A nanobody on the acidic helices of a DUF309 domain-containing protein

One glutamate sits at the heart of this site, flanked by other acidic residues on a helix, and the nanobody reaches it from two of its loops. The target is a DUF309 domain-containing protein from Bacillales, and the sequence shown may be one domain of it. Every structure here is modelled, and every effect comes from comparing how a structure prediction model rates the interface before and after a change; nothing was measured.

Target sequence: MGHSPSGYPPLYVDFLYYFNVKQDYYECHEVLEELWLEEGRERFYQGLLQVAVGLYHFQNGNVGGALKMMRGALDKLSNYPDPVWMGIDLCQVKRRTKEYLEKLEQFQAKPFSFYAFEIQVTDEELRKRVEQRGR

Starting nanobody sequence: EVQLVESGGGLVQAGGSLRLSCAASGRTSSISRMGWFRQAPGKERTFVARIRLRLGITYYADSVKGRFTISRDNAKNTVYLQMNSLKPEDTAIYYCAARLFSGDFGGPAYWGQGTQVTVSS

A model of the two together, with the target as the first chain:
Amino acid sequence: MGHSPSGYPPLYVDFLYYFNVKQDYYECHEVLEELWLEEGRERFYQGLLQVAVGLYHFQNGNVGGALKMMRGALDKLSNYPDPVWMGIDLCQVKRRTKEYLEKLEQFQAKPFSFYAFEIQVTDEELRKRVEQRGR
Amino acid sequence: EVQLVESGGGLVQAGGSLRLSCAASGRTSSISRMGWFRQAPGKERTFVARIRLRLGITYYADSVKGRFTISRDNAKNTVYLQMNSLKPEDTAIYYCAARLFSGDFGGPAYWGQGTQVTVSS
């Protein structure tokens, strides 16, 4: 099922809100899982889910889980070669995830602290919906 | 391991109400959502209602919106289904389901044994 640019699923908007605004990676998983139940097996949503869950695991001290999720995320997102996809800068998401993965792979030798990153929303209507979601 | 035990089913007249309960035990801290499904004789199991436990966000099948309410008591690891304005077509075995936070889609799902609800006309 395709999405029109103005018809982004409400649960996808919720994901971006939780990821960018709340940094609530548990809820990122929950909203994308619910969207998957509604719309079926999209590797794109699974990839984004795995980015968020990777951050969730690292935030909770689980380096191994974070590693596994970041690898899975890049694998899923590699199926989407366009630099902008579904209203976001997907190239940026892949880059930030790869940076995270590389740091996690070296964690024992070079420990680092959790840091968040924002998914750059390129579609103006999507950006407005994410901003209004917080109200 | 998660175990789910339903209660509250029974026989009720059309227009009446029932309240189902589902108590979870075991690794309950990993449960992210719980819900209810139902199976009428000779039919496939269908979705009724679901609640995301952390924030309490709810989802309903169209056939029950406005009549059924799912709620939770996280301290008791229990969810409820308040069923009002019952109709004969609501007659089914009602199953509680729980899904764990798995870090992927389709994390492990657990089911109760089911509780019979019969709505007489």

That central residue is the target's Glu30. In the starting model, the binder's Ser32 (CDR1) hydrogen-bonds to it, and the binder's Arg33 forms salt bridges with Glu30, Glu33 and Glu34. From CDR2, the binder's Arg50 pairs with Glu34, Arg52 with Glu27, and Arg54 with Asp24 and Glu27. From CDR3, the binder's Phe101 lies against the target's Tyr26, His29 and Tyr56. Each candidate below changes the parent sequence, meaning the best design so far, and replaces it only if the prediction favors the change.

1. The first candidate carries the substitution G103P in CDR3. The binder's Gly103 has only light contact with the target's His29, Leu49, Val53 and Met69. What might a proline do here?
Result: the candidate is predicted to bind better and becomes the parent sequence. Pro103 now packs against the target's His57. Elsewhere, the binder's Arg33 packs on Glu30, Arg50 packs on Glu34, and Arg52 gains a hydrogen bond to Tyr18, while the backbone hydrogen bond from Asp104 to His29 is lost. A likely reason is that proline offers nonpolar surface that glycine lacks.

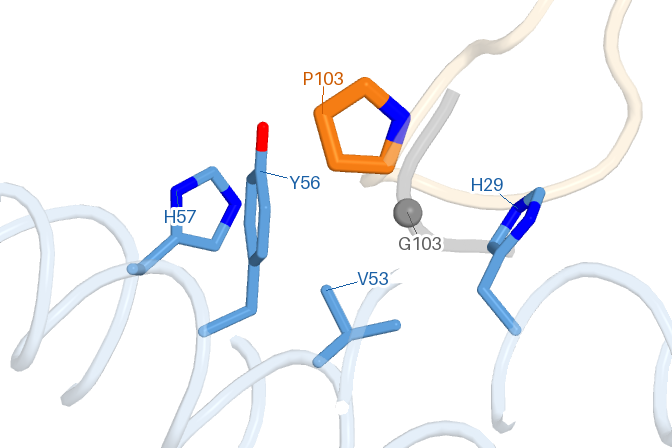
Close-up of G103P with the target's His29, Val53, Tyr56 and His57; the old side chain is gray, the new one orange and the target's residues blue. The close-ups each come from a single predicted structure, whose polar contacts are dashed; the text follows the consensus of the predictions, so the two can differ.

2. The next substitution is R54F, in CDR2. The binder's Arg54 makes salt bridges with the target's Asp24 and Glu27 and packs on Tyr26 and Glu27. Can an aromatic ring take over from a charged side chain?
Result: this candidate comes out far behind in the prediction, so the parent sequence stands. The model no longer places the binder reliably, and no new contacts can be read. Phenylalanine has no charge to offer two acidic partners, which probably matters here.

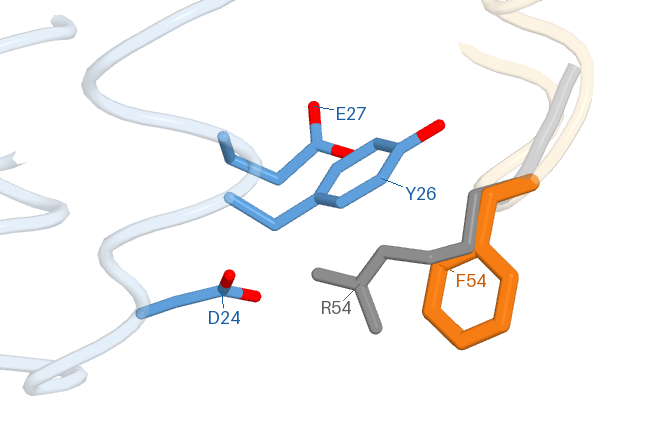
Close-up of R54F, laid onto the earlier design's pose, with the target's Asp24, Tyr26 and Glu27.

3. Now to CDR1, with S32I. The binder's Ser32 is small and polar, and it hydrogen-bonds to the target's Glu30. What happens when a branched, greasy side chain stands there instead?
Result: the calculation strongly disfavors the substitution, and the parent sequence is kept. The model settles on no dependable arrangement, so there are no contacts to compare. Isoleucine's side chain cannot hydrogen-bond to Glu30, a plausible cause of the loss.

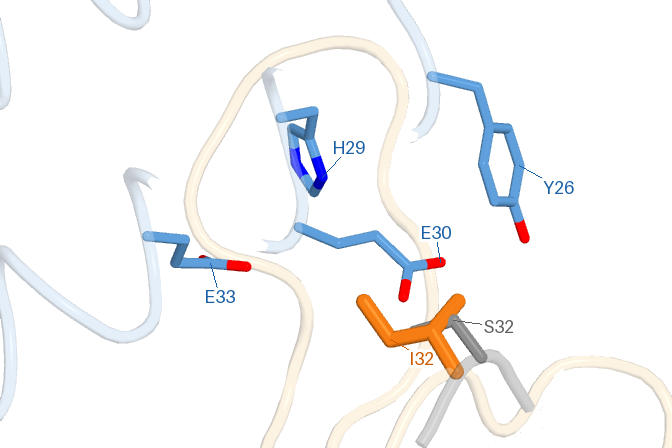
Close-up of S32I with the target's Tyr26, His29, Glu30 and Glu33.

4. This candidate brings F101I to CDR3. The binder's Phe101 packs on the target's Tyr26, His29 and Tyr56. Is it enough for the side chain to be hydrophobic, or does the ring count?
Result: binding is predicted to be much worse, and the parent sequence does not change. Again the modelled pose is too uncertain to interpret. Isoleucine is hydrophobic but smaller and not aromatic, so it may be a poor match for three ring-bearing neighbors.

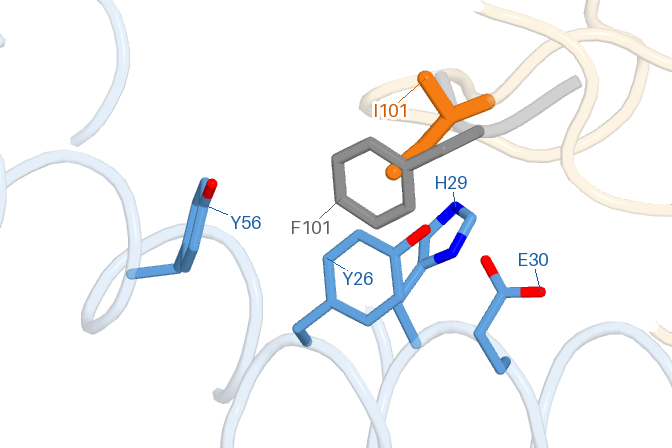
Close-up of F101I with the target's Tyr26, His29, Glu30 and Tyr56.

5. G107E places an acid late in CDR3. The binder's Gly107 touches the target through its backbone, which hydrogen-bonds to Glu33. Would a negative side chain be tolerated next to an acidic surface?
Result: the candidate is favored by the calculation and is carried forward. Yet Glu107 makes no lasting contact with the target, and the backbone hydrogen bond to Glu33 is gone. The contacts do not explain the gain.

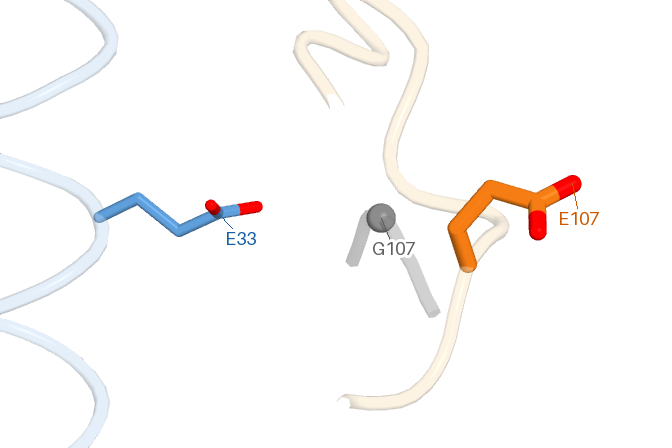
Close-up of G107E with the target's Glu33.

6. R52K swaps one positive side chain for another in CDR2. The binder's Arg52 hydrogen-bonds to the target's Tyr18, forms a salt bridge with Glu27 and packs on Val31, though it also lies near the like-charged Arg133. Is the charge alone sufficient?
Result: the substitution is predicted to impair binding severely, and the parent sequence remains. Lys52 keeps the salt bridge to Glu27 but not the contacts with Tyr18 and Val31. Also lost are the binder's Tyr59 contacts with Leu11 and Asp14, and the hydrogen bond from Asp104 to His57. Lysine's smaller charged group probably cannot replace all that arginine does.

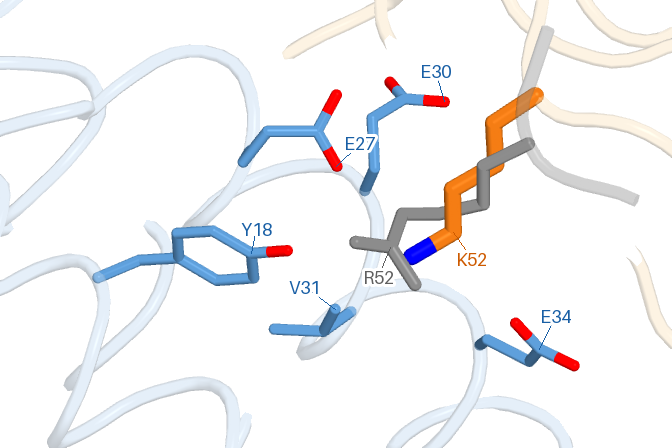
Close-up of R52K with the target's Tyr18, Glu27, Glu30, Val31 and Glu34.

7. R99I removes a charge at the start of CDR3. The binder's Arg99 has only slight contact with the target's Glu33, Glu34 and Leu37. Can so marginal a residue be exchanged freely?
Result: the candidate is predicted to bind far worse and is dropped. Ile99 has no steady contact with the target. The binder's Arg52 also loses its packing on Val31 and its closeness to Arg133, and Tyr59 loses its hydrogen bond to Asp14. Giving up a positive charge near two glutamates is a likely part of the cost.

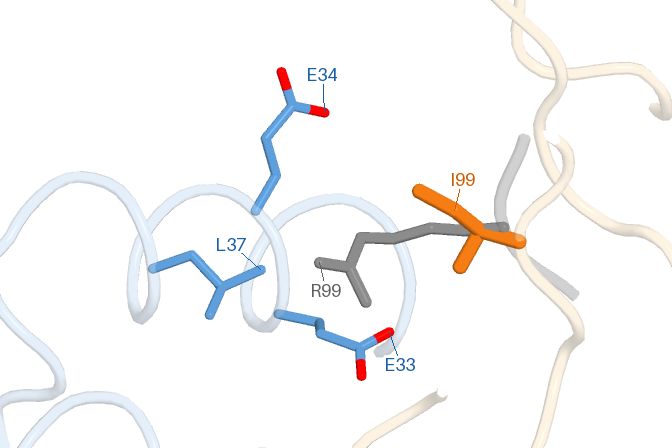
Close-up of R99I with the target's Glu33, Glu34 and Leu37.

8. With G106L, a bare CDR3 position receives a hydrophobic side chain. In the parent sequence, the binder's Gly106 makes no steady contact with the target. Does leucine find anything to hold?
Result: the candidate comes out ahead in the prediction and becomes the new parent sequence. Leu106 packs on the target's Glu33, Trp36 and Leu37. The gain plausibly comes from nonpolar surface meeting Trp36 and Leu37.

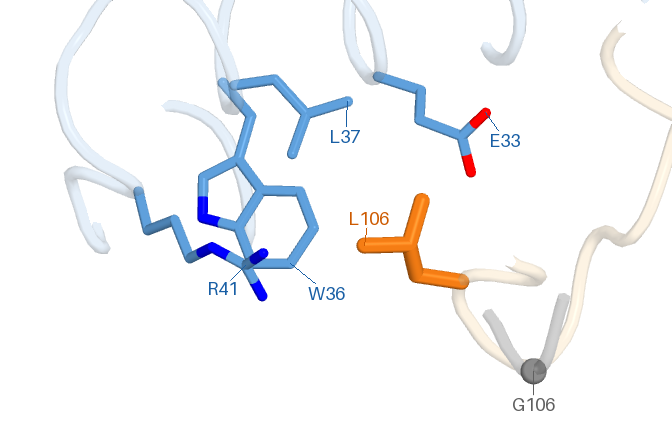
Close-up of G106L with the target's Glu33, Trp36, Leu37 and Arg41.

9. F101L returns to the binder's Phe101, still packed on the target's Tyr26, His29 and Tyr56. Might leucine, flexible and hydrophobic, serve in its place?
Result: the calculation disfavors it by a wide margin, leaving the parent sequence as it was. No trustworthy pose emerges. As with isoleucine, the missing aromatic ring is the simplest explanation.

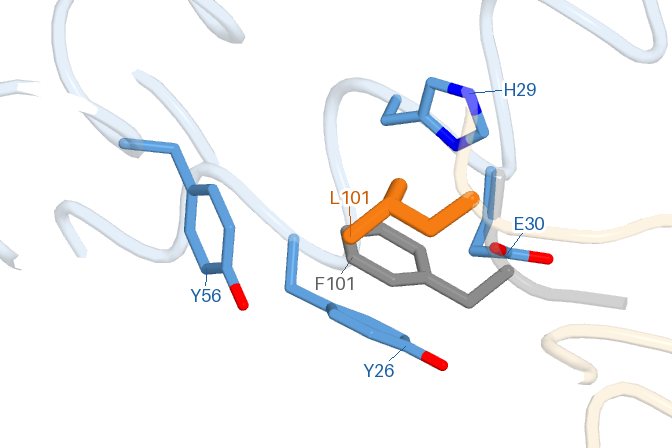
Close-up of F101L with the target's Tyr26, His29, Glu30 and Tyr56.

10. S32W puts the largest side chain where a small one stood. The binder's Ser32 now packs on the target's Tyr26 as well as hydrogen-bonding to Glu30. Could a big aromatic exploit that tyrosine?
Result: predicted binding drops sharply, and the substitution is not kept. The model cannot position the binder with confidence. Tryptophan, like isoleucine before it, is much bulkier and less polar than serine, which may be what this spot rejects.

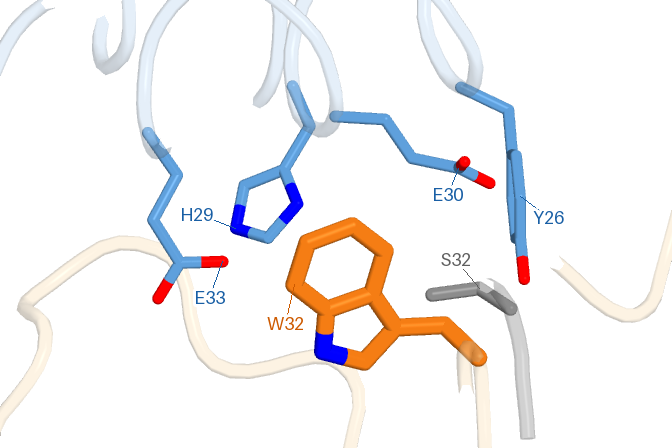
Close-up of S32W with the target's Tyr26, His29, Glu30 and Glu33.

11. R50E reverses a charge in CDR2. The binder's Arg50 packs on the target's Glu34 and forms a salt bridge with it. What follows when acid faces acid?
Result: the candidate falls far behind in the prediction, and the parent sequence holds. Glu50 keeps no steady contact with the target. The binder's Arg52 gains packing on Glu30 but loses its hydrogen bond to Tyr18. Repulsion between like charges, together with the lost salt bridge, is the probable reason.

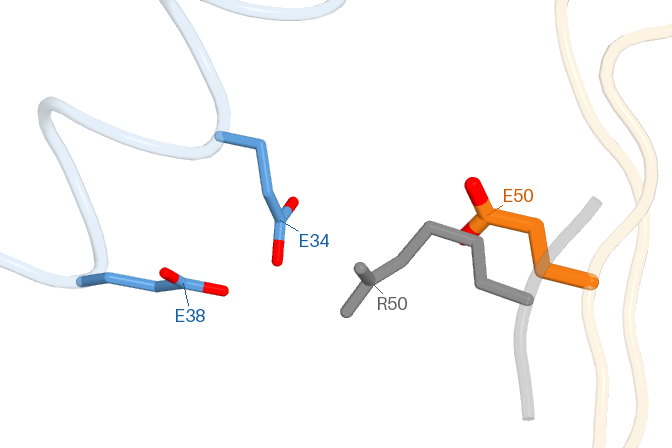
Close-up of R50E with the target's Glu34 and Glu38.

12. F101I appears again, this time in a parent sequence that also carries Glu107 and Leu106. The binder's Phe101 has the same partners: the target's Tyr26, His29 and Tyr56. Does the changed loop make isoleucine acceptable?
Result: it is still predicted to bind far worse, and the parent sequence is retained. The pose is once more unreliable. The need for an aromatic side chain appears to persist in the new setting.

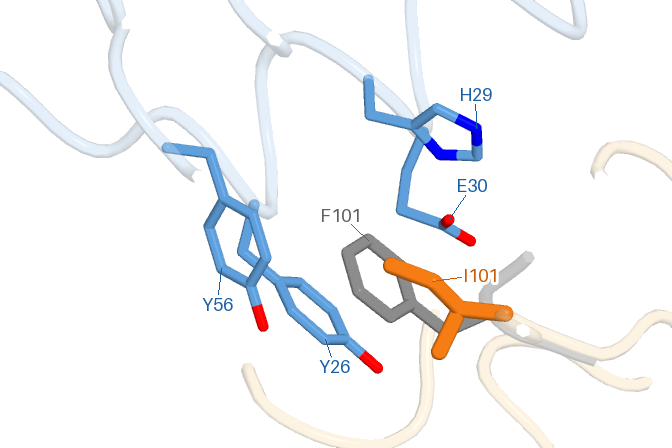
Close-up of F101I, laid onto the earlier design's pose, with the target's Tyr26, His29, Glu30 and Tyr56.

13. Y59F strips a hydroxyl from CDR2. The binder's Tyr59 packs on the target's Leu11. Is that hydroxyl needed?
Result: the prediction is essentially unchanged, so the parent sequence stays. Phe59 shows no steady contact with the target, which suggests that the packing on Leu11 contributes little.

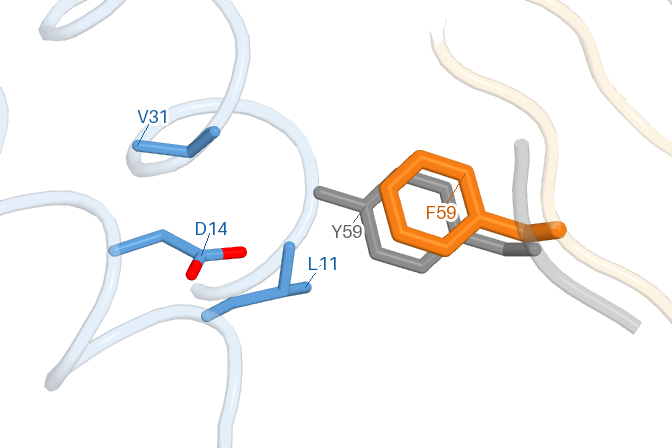
Close-up of Y59F with the target's Leu11, Asp14 and Val31.

14. F101P tests a compact, rigid residue at the binder's Phe101, which packs on the target's Tyr26, His29 and Tyr56. Could proline fill the role?
Result: the substitution is predicted to impair binding greatly, and it is set aside. No confident arrangement is found. Proline, too, lacks the aromatic ring, in line with the other replacements here.

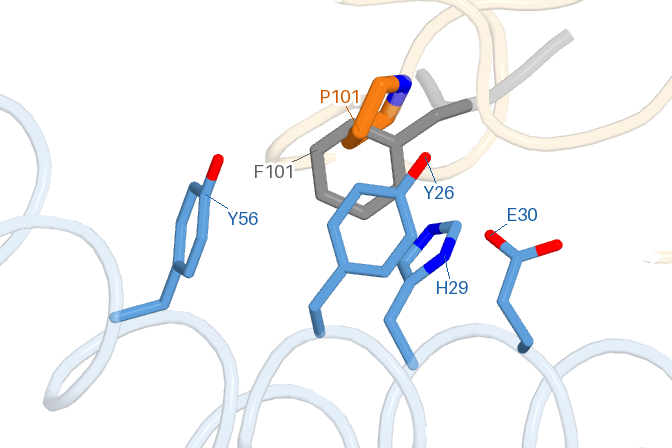
Close-up of F101P with the target's Tyr26, His29, Glu30 and Tyr56.

15. Y59I takes the ring away altogether from the binder's Tyr59, whose partner is the target's Leu11. Does this position need an aromatic?
Result: the calculation neither favors nor disfavors the candidate to any real degree, and the parent sequence is unchanged. Ile59 makes no steady contact with the target. Since phenylalanine behaved the same way, the position seems tolerant.

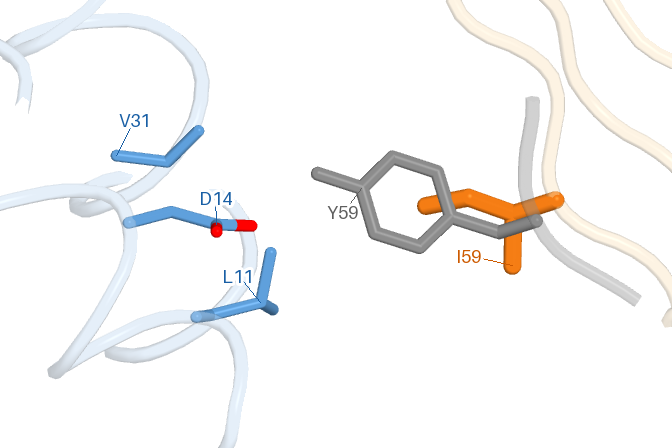
Close-up of Y59I with the target's Leu11, Asp14 and Val31.

The overall best design carries G103P, G107E and G106L, and is predicted to bind far better than the starting nanobody.

Final nanobody sequence: EVQLVESGGGLVQAGGSLRLSCAASGRTSSISRMGWFRQAPGKERTFVARIRLRLGITYYADSVKGRFTISRDNAKNTVYLQMNSLKPEDTAIYYCAARLFSPDFLEPAYWGQGTQVTVSS

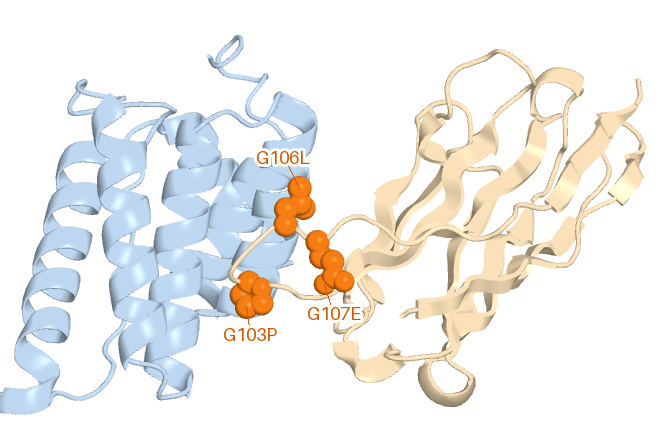
The whole final complex, with the target pale blue, the binder pale orange and the side chains that differ from the start as orange spheres.

What does this target want from a binder? Above all, the predictions favor positive charge facing its acidic residues. Arginine suits binder positions 50, 52 and 54, opposite Glu34, Glu27 and Asp24; lysine at 52 is a poor substitute despite its charge, and an acid at 50 is to be avoided. Arginine is also favored at 99, though its contacts are slight. Arg33 has the richest set of salt bridges but was never varied, so its importance is only inferred.

Position 101 calls for phenylalanine against Tyr26, His29 and Tyr56; isoleucine, leucine and proline all fail there in the prediction. Position 32 favors small, polar serine beside Glu30, and bulky hydrophobic side chains are best avoided. In CDR3, proline at 103 and leucine at 106 are each favored over glycine, the leucine resting on Trp36 and Leu37. Glutamate at 107 is favored too, for reasons the contacts leave open, so it is no license to add acids elsewhere. Position 59 tolerates tyrosine, phenylalanine or isoleucine about equally, which makes it a poor place to look for large gains.